# Mutating a minibinder against a Diabrotica SCP domain protein

The target is an SCP domain-containing protein from the beetle genus Diabrotica; the sequence used may represent only one of its domains.

Target sequence: MNTSAKFLLLFLILHTVKTDDYCSFKCKKGIHTVCARKDVNCGPGPKCKNFKVMQLDDEDRQLVLDVHNKLRNRVATGQETIGPQPSATNMQAMSYNKELEYIAQCHTNECVYHHDTCRSTSQWSWVGQSIMLQQYKGMKIDTKRMINSTIYGWYSEVAKYDPSWVSKFDTHGRTVGHYTQIVWATTNHVGCSITFYDDDGWDTYYMACNYGPGGNIGQTPLYEQGAPASNCGALQGNAKYPGLCGPDSL

The site combines an exposed strand, a neighbouring helical face and the loops around them. An 88-residue minibinder is modelled with its first strand paired to the target strand and its second helix against the helical face.

Starting binder: KKKAPINLKRSYDEDDDGNGYPGFVVDEDMDDEDIQEGVEMIRENHPKDEDLEAFAKVFKKHLDVFDEEDQEILKGMFEVIEKYLEQQ

Backbone model:
Amino acid sequence: MNTSAKFLLLFLILHTVKTDDYCSFKCKKGIHTVCARKDVNCGPGPKCKNFKVMQLDDEDRQLVLDVHNKLRNRVATGQETIGPQPSATNMQAMSYNKELEYIAQCHTNECVYHHDTCRSTSQWSWVGQSIMLQQYKGMKIDTKRMINSTIYGWYSEVAKYDPSWVSKFDTHGRTVGHYTQIVWATTNHVGCSITFYDDDGWDTYYMACNYGPGGNIGQTPLYEQGAPASNCGALQGNAKYPGLCGPDSL
Amino acid sequence: KKKAPINLKRSYDEDDDGNGYPGFVVDEDMDDEDIQEGVEMIRENHPKDEDLEAFAKVFKKHLDVFDEEDQEILKGMFEVIEKYLEQQ
Repeated sequence: MNTSAKFLLLFLILHTVKTDDYCSFKCKKGIHTVCARKDVNCGPGPKCKNFKVMQLDDEDRQLVLDVHNKLRNRVATGQETIGPQPSATNMQAMSYNKELEYIAQCHTNECVYHHDTCRSTSQWSWVGQSIMLQQYKGMKIDTKRMINSTIYGWYSEVAKYDPSWVSKFDTHGRTVGHYTQIVWATTNHVGCSITFYDDDGWDTYYMACNYGPGGNIGQTPLYEQGAPASNCGALQGNAKYPGLCGPDSL
Repeated sequence: KKKAPINLKRSYDEDDDGNGYPGFVVDEDMDDEDIQEGVEMIRENHPKDEDLEAFAKVFKKHLDVFDEEDQEILKGMFEVIEKYLEQQ
């Protein structure tokens, strides 16, 4: 076997091992999404009709970040009057993570509206997830409209979140976990997916965002209350978002 | 005349049952019959009144995030939500 053939063979073996890496994840519940869907290479599930990946480009990914960081900064600087919500000392800026996006896309491509059971990465054993299903007849929805309407739809729960709950996460029987994940101080990475399919004559847009490290840890604070960015620890302040700590990058 | 039924659901992680926002009929110039059709689509989804109130309140506050076409869709959704809540 010549040198070029040996290199090609090693390259193929490494690709196979990467596929199996998700199957070796130790999940608290179920099987990792990429492993469970490896036989279809994260492609369309059997219930998908007129399937399309609405692939995010870098402009779309930047919009996901900007909407999250704008809303986190709004809360961190004490500007959110609807709840109202206290300012934060330690709200981190979010950066984009394409592995979180890939795992989210693998999940939404099933075309079944539910949470997967294991979406861990080597960086985070707990990865949070928010999902949204939007269905339309007689109009087409572009990716940017989906991103804005979905994230603001999740954030709208701020109107139901009592500020006294910030120090100790508990839903109190309300659907508020999308808001709390958006403003979870130590969550600093996000990746999102959008899958299009037909569901009983509805044009269906299935969006998920995966968060690392995941938030919504019961009985712990969403963030530390106090002066904006006054406790960033080892992180530098963010010049674009003055209430946030650390970098925001694609 | 564009009629655009819209159905929304949201969920976070396994503690959420996937209940969400209502289905809507949205048109540029909705008459009372169009609005009532939207109200009945909301009823079919069995939303909590507080979820609809939160949606309308926050989207009204942030309406300028959306382009002109989306703002018109959202305004139509607000009319349907307000009519539904009035009837409760």

All structures and binding outcomes here are computed, and none has been measured. Each mutant is built on, and compared with, the best design so far, called the incumbent. Mutations always refer to the binder.

## I6W and D67Y

Binder I6, in the first strand, packs against target Y136, while loop residue D67 only grazes target R145. Making both aromatic causes a large predicted loss. Neither W6 nor Y67 finds a consistent partner, and binder P5 loses its backbone hydrogen bond to target K137. Tryptophan may be too bulky for the paired strand, though the tyrosine could also be responsible.

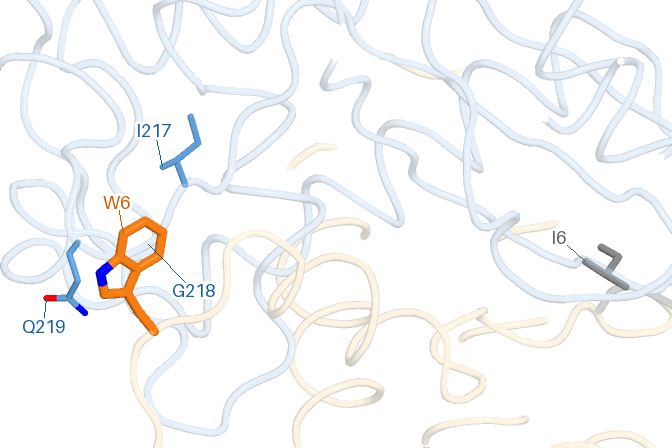
I6W near target I217, G218 and Q219, with the old binder laid onto the new pose (old side chain gray, new orange, target residues blue). Dashes in these pictures mark polar contacts in a single prediction; the discussion ignores those that don't recur across predictions.

## E50Q and K61S

In the second helix, E50 rests on target K160 and forms a salt bridge with R174. Binder K61 lies against target I82, close to the like charge of R74. Predicted affinity decreases sharply with these two neutral replacements, and the mutant cannot be placed confidently on the target. Any relief of repulsion may be outweighed by losing the acid, the long lysine side chain, or both.

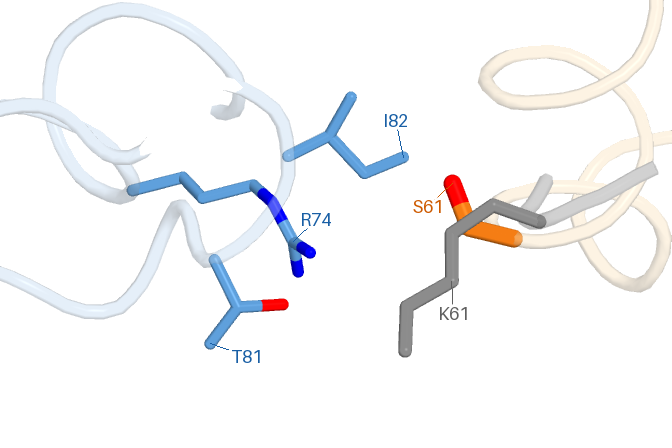
K61S beside target R74, T81 and I82.

## K3S and E69Y

K3, at the start of the first strand, brushes target K137 and G138; E69, in the third helix, makes a salt bridge with target R145. Predicted binding is essentially unchanged, so the incumbent stays. S3 has no regular contact, Y69 settles on target M139, and binder F66 loses contact with target Y152. New hydrophobic packing may offset what is given up.

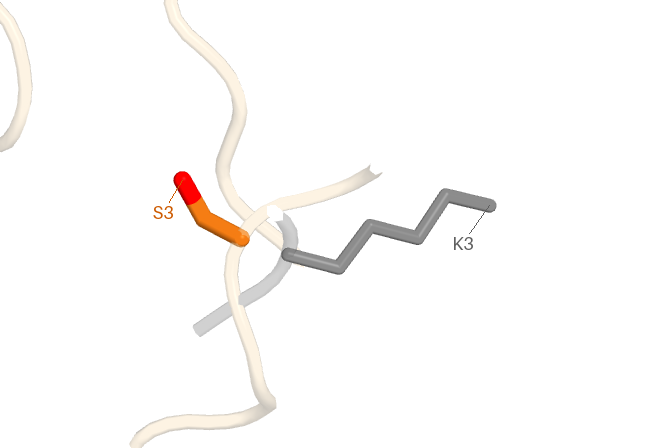
K3S, with no target residue close enough to be drawn.

## E50N and K61S

Asparagine now replaces the glutamate that meets target K160 and R174, and serine again replaces the lysine on target I82. This mutant is a much poorer predicted binder. N50 still touches K160 but forms no salt bridge, S61 hardly reaches I82, and binder V58 loses I82 as well. Weakened packing around that isoleucine is a plausible cause, but it cannot be separated from the missing charge at position 50.

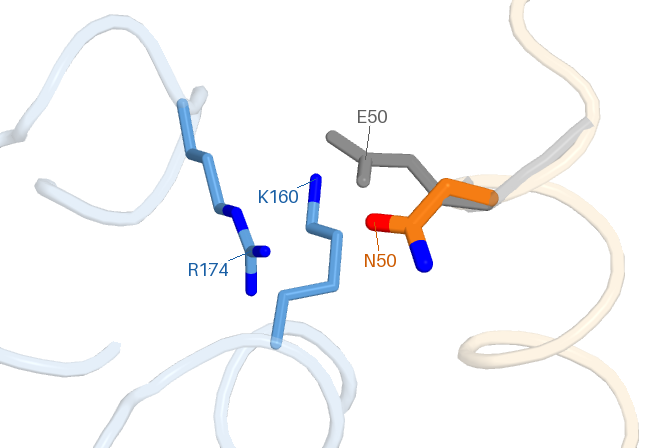
E50N with target K160 and R174.

## Y12R and D67L

Y12, just past the first strand, packs against target G177 and H178, and its backbone hydrogen-bonds to H115 and H178. D67 has only its marginal contact with target R145. The pair is predicted to diminish binding greatly. R12 lies on target L133 instead, and L67 has no lasting contact. Binder K61 gains a hydrogen bond to target T81, but A4 and P5 lose contacts at the strand's other end, suggesting that the whole strand is displaced.

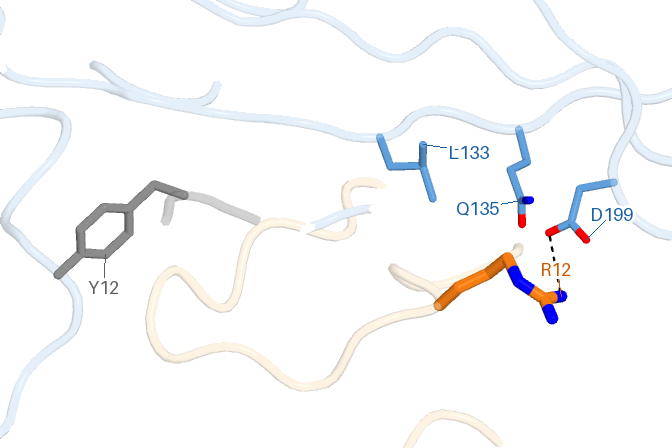
Y12R near target L133, Q135 and D199, with the old binder laid onto the new pose.

## D16Q and F59Q

Loop residue D16 skims target T175 and H178, whereas F59, in the second helix, covers target S149, Y152 and G153. With glutamine at both positions, predicted affinity decreases. Q16 makes no stable contact and Q59 keeps only Y152. Binder V58 picks up target V158, but A4 and P5 again lose contacts. The small serine and glycine leave room for a ring, which a flexible, polar glutamine probably fills less well.

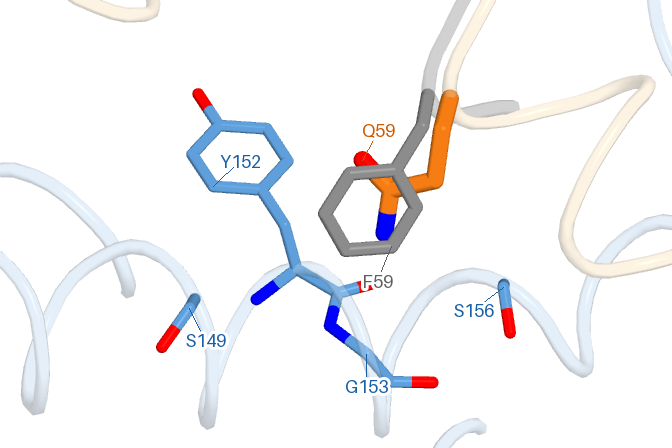
F59Q against target S149, Y152, G153 and S156.

## E50H and F55Y

E50 supplies the contacts with target K160 and R174, and F55, further along the helix, is at the fringe of target S156. Mutating both brings a steep predicted loss. Y55 reaches target G153, but H50 scarcely touches K160. Binder A54 also loses K160, and contacts at P5 and F66 disappear. Removing an acid beside basic target residues may contribute, as may crowding by the added hydroxyl.

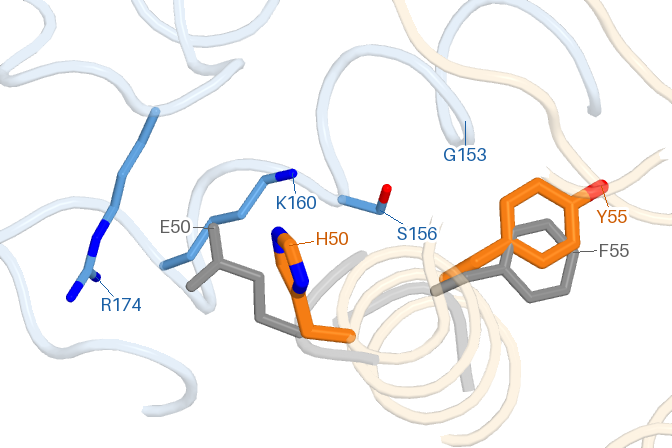
E50H and F55Y with target G153, S156, K160 and R174.

## E14R and F66V

E14 forms a salt bridge with target K29. F66, in the loop after the second helix, sits on target N148, S149 and Y152. The mutant is a far poorer predicted binder, and no reliable bound arrangement emerges. Either mutation could explain this: arginine puts a positive charge near a lysine, and valine offers much less surface than phenylalanine.

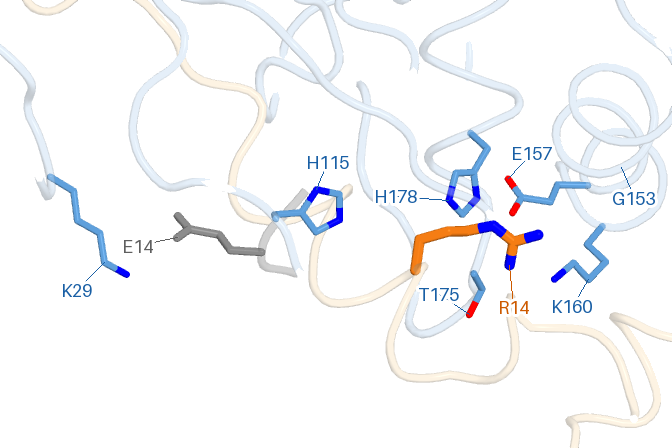
E14R near target K29, H115, E157, K160 and H178, with the mutant laid onto the earlier design's pose.

## F66L

Here only the ring on target N148, S149 and Y152 changes, becoming leucine. That alone is predicted to diminish binding severely, leaving the binder's position uncertain. Since leucine is also hydrophobic, this patch probably needs the size or flat aromatic face of phenylalanine.

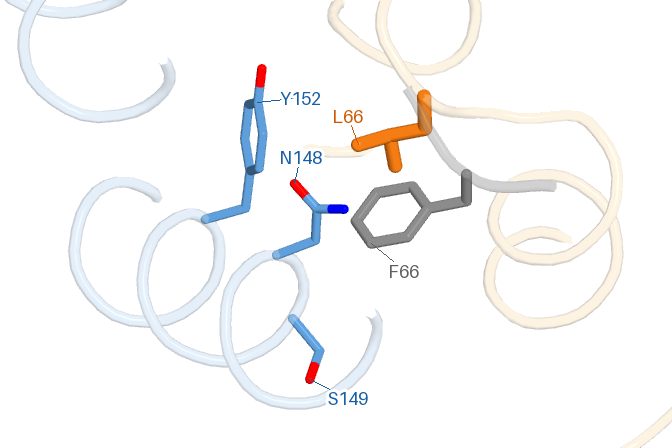
F66L beside target N148, S149 and Y152.

## N7L and D70E

N7, in the first strand, hydrogen-bonds to target Q135 through both backbone and side chain, and touches W202. D70, in the third helix, packs on target R145 and makes a salt bridge with it. The mutations give a predicted gain, and this mutant becomes the incumbent.

L7 keeps the backbone bond and packs against Q135, while E70 retains both interactions with R145. Binder A4 gains target K137 as P5 loses it, and F59 loses target S149. Leucine may suit the strand better, or glutamate the helix, but neither is tested alone.

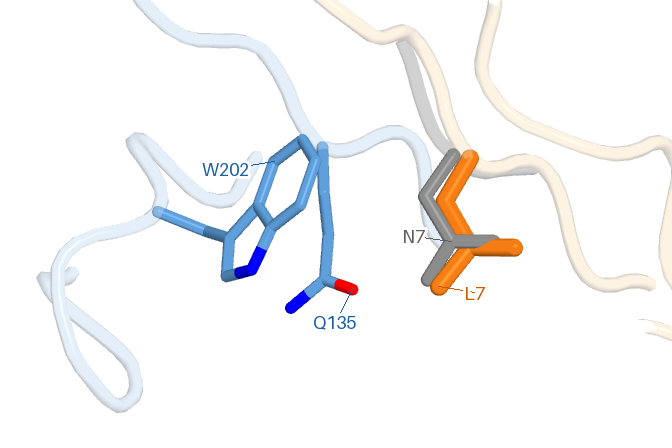
N7L with target Q135 and W202.

## H62F

H62, in the second helix, lies against target R74 and Y152. Phenylalanine leaves predicted affinity about level and is not kept. F62 holds those contacts and adds target Y155, while binder F59 regains S149. Either ring seems to serve here, and extra contacts need not mean a predicted gain.

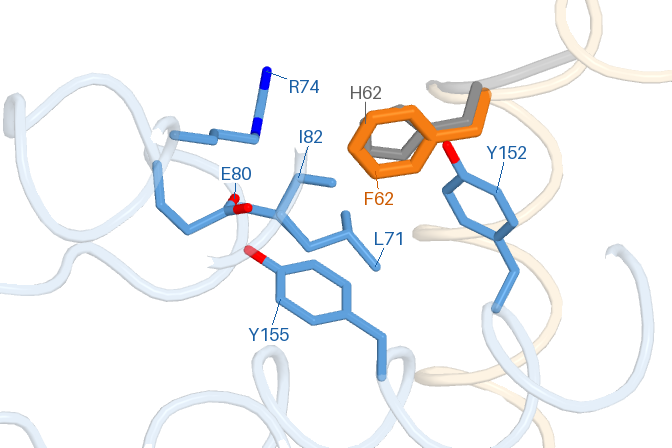
H62F among target L71, R74, E80, I82, Y152 and Y155.

## D13E and Y21F

In the incumbent, loop residue D13 only just meets target H115, and Y21, in the second strand, hydrogen-bonds to target S156. The mutant shows no appreciable change in predicted binding, and the incumbent remains. E13 makes backbone hydrogen bonds with target H115 and Q129 and packs on W126; F21, lacking the hydroxyl, has no steady partner. The effects may cancel, or both may be minor.

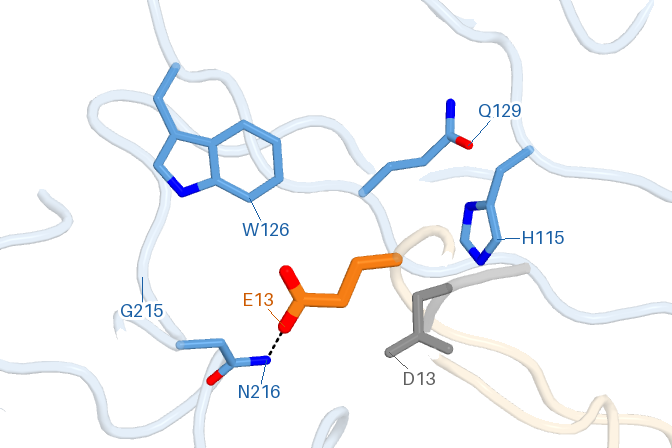
D13E near target H115, W126, Q129, G215 and N216.

## A54P and F66M

A54 touches target K160 from within the second helix, and F66 rests on target N148, S149 and Y152. Predicted affinity decreases drastically, with no dependable placement of the binder. Proline can break a helix, and methionine, like leucine, lacks the ring at position 66, so both are plausible causes.

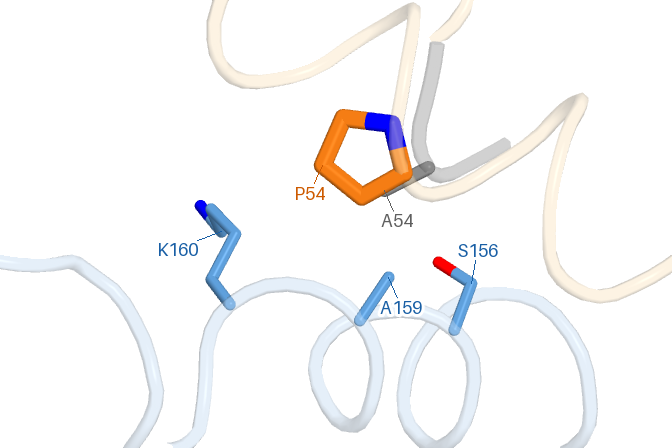
A54P beside target S156, A159 and K160.

## P5Y and E50D

P5 packs against target W202, and E50 engages target K160 and R174. Together, tyrosine and aspartate are predicted to boost binding, and both pass into the new incumbent.

Y5 packs on target K137 and W202 and restores the backbone hydrogen bond to K137. Unlike proline, it has a backbone NH and readily adopts a strand shape, which may help. D50 keeps its charge and its contact with K160, though not the R174 salt bridge. Binder L7 shifts its packing from target Q135 to W202, and E14 regains its salt bridge to target K29. The credit cannot be divided between the mutations.

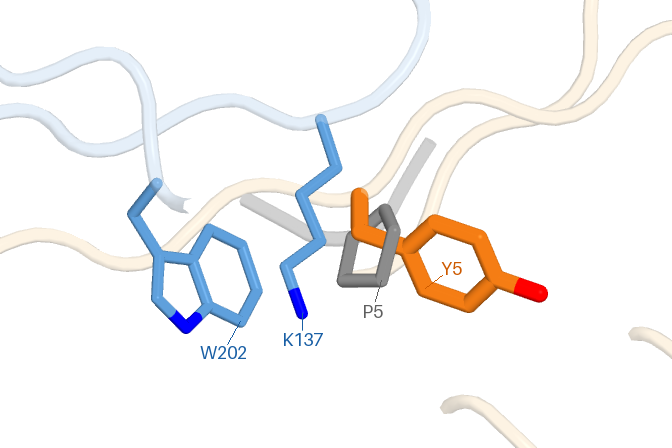
P5Y with target K137 and W202.

## A54Y

The small alanine against target K160 becomes tyrosine, and the result is a poorer predicted binder. Y54 packs on target A159 and K160, and binder Y12 and D13 gain contacts. However, D50 loses K160 and Y21 loses its hydrogen bond to target S156. The large ring probably crowds its neighbours away from the target.

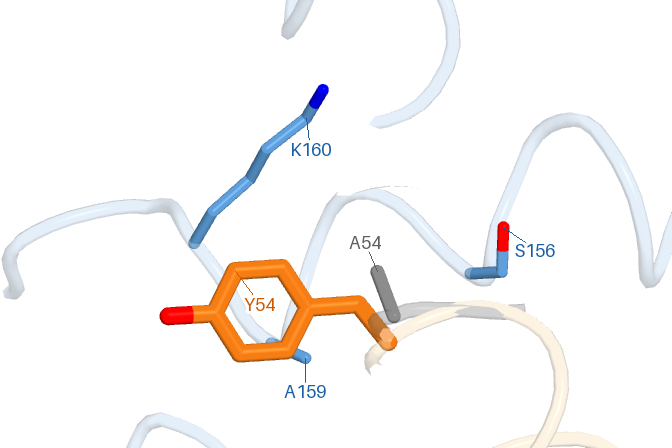
A54Y against target S156, A159 and K160.

## K3H and F66E

K3 lightly touches target K137 and G138, while F66 now packs on target N148 and Y152. The predicted loss is large. H3 gains a backbone hydrogen bond to K137, but E66 has no persistent contact. Binder V65 loses target Y152, and D67 and E69 lose interactions with target R145. Those losses cluster around position 66, consistent with its ring holding this region in place, although K3H may contribute.

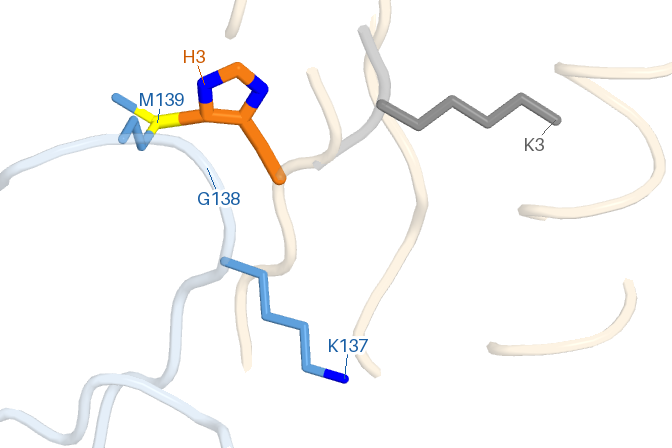
K3H near target K137, G138 and M139, with the old binder laid onto the new pose.

## M41F

M41, in the first helix, barely reaches target W202. With phenylalanine, predicted affinity increases, making this mutant the incumbent. F41 packs against W202 alongside binder Y5 and L7, and the rigid ring probably covers the tryptophan better than methionine does. Elsewhere, binder A4 gains target G138, R10 packs on target T175 and hydrogen-bonds to its backbone, and Y21 loses its bond to target S156.

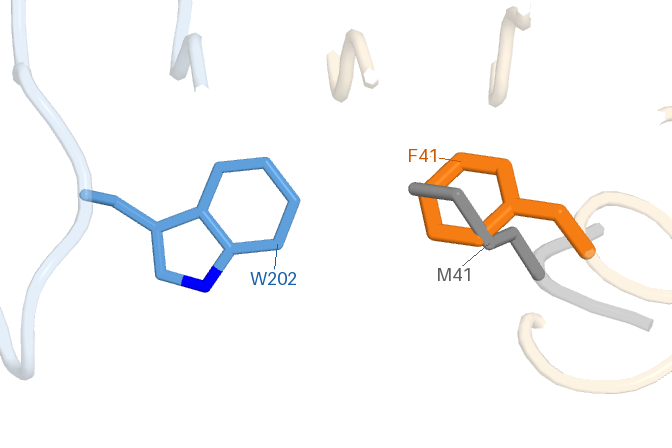
M41F beside target W202.

## The resulting design

The best design carries P5Y, N7L, M41F, E50D and D70E. It is a much better predicted binder than the starting design, and its interface is modelled with confidence.

Final binder: KKKAYILLKRSYDEDDDGNGYPGFVVDEDMDDEDIQEGVEFIRENHPKDDDLEAFAKVFKKHLDVFDEEEQEILKGMFEVIEKYLEQQ

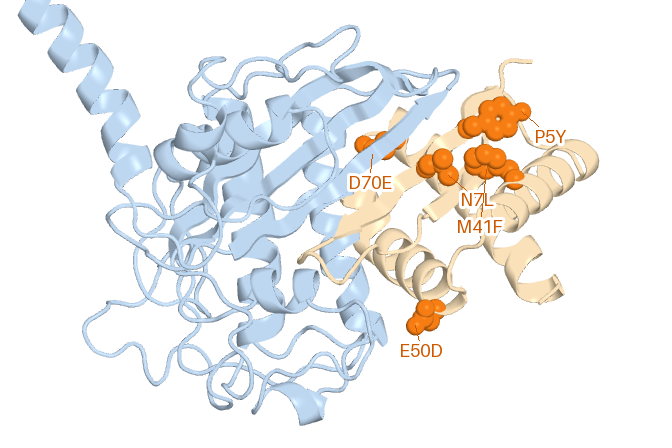
The whole final complex, with the target pale blue, the binder pale orange and side chains that differ from the start shown as orange spheres.

## What the target wants

The predictions favor a binder strand that pairs through its backbone with target I131, L133, Q135 and K137. At one end, binder Y5, L7 and F41 give target W202 aromatic and hydrophobic neighbours. At the other, binder R10 forms a salt bridge with target E157, and S11 and Y12 hydrogen-bond to target H115 and H178.

On the helical face, the predictions favor rings around target Y152: phenylalanine at binder position 66 most clearly, probably phenylalanine at 59, and histidine or phenylalanine at 62. They also favor a small residue at 54. The best design places acids at 50 and 51 near target K160, and at 67, 69 and 70 near target R145, although not every salt bridge appears necessary.

The clearest things to avoid are leucine at 66 and tyrosine at 54, each a predicted loss by itself. Other replacements for F66, uncharged residues at 50, K61S, I6W, Y12R, F59Q, A54P and bulky replacements for D67 all occur in poorer predicted binders, but only in pairs, so their individual costs remain uncertain.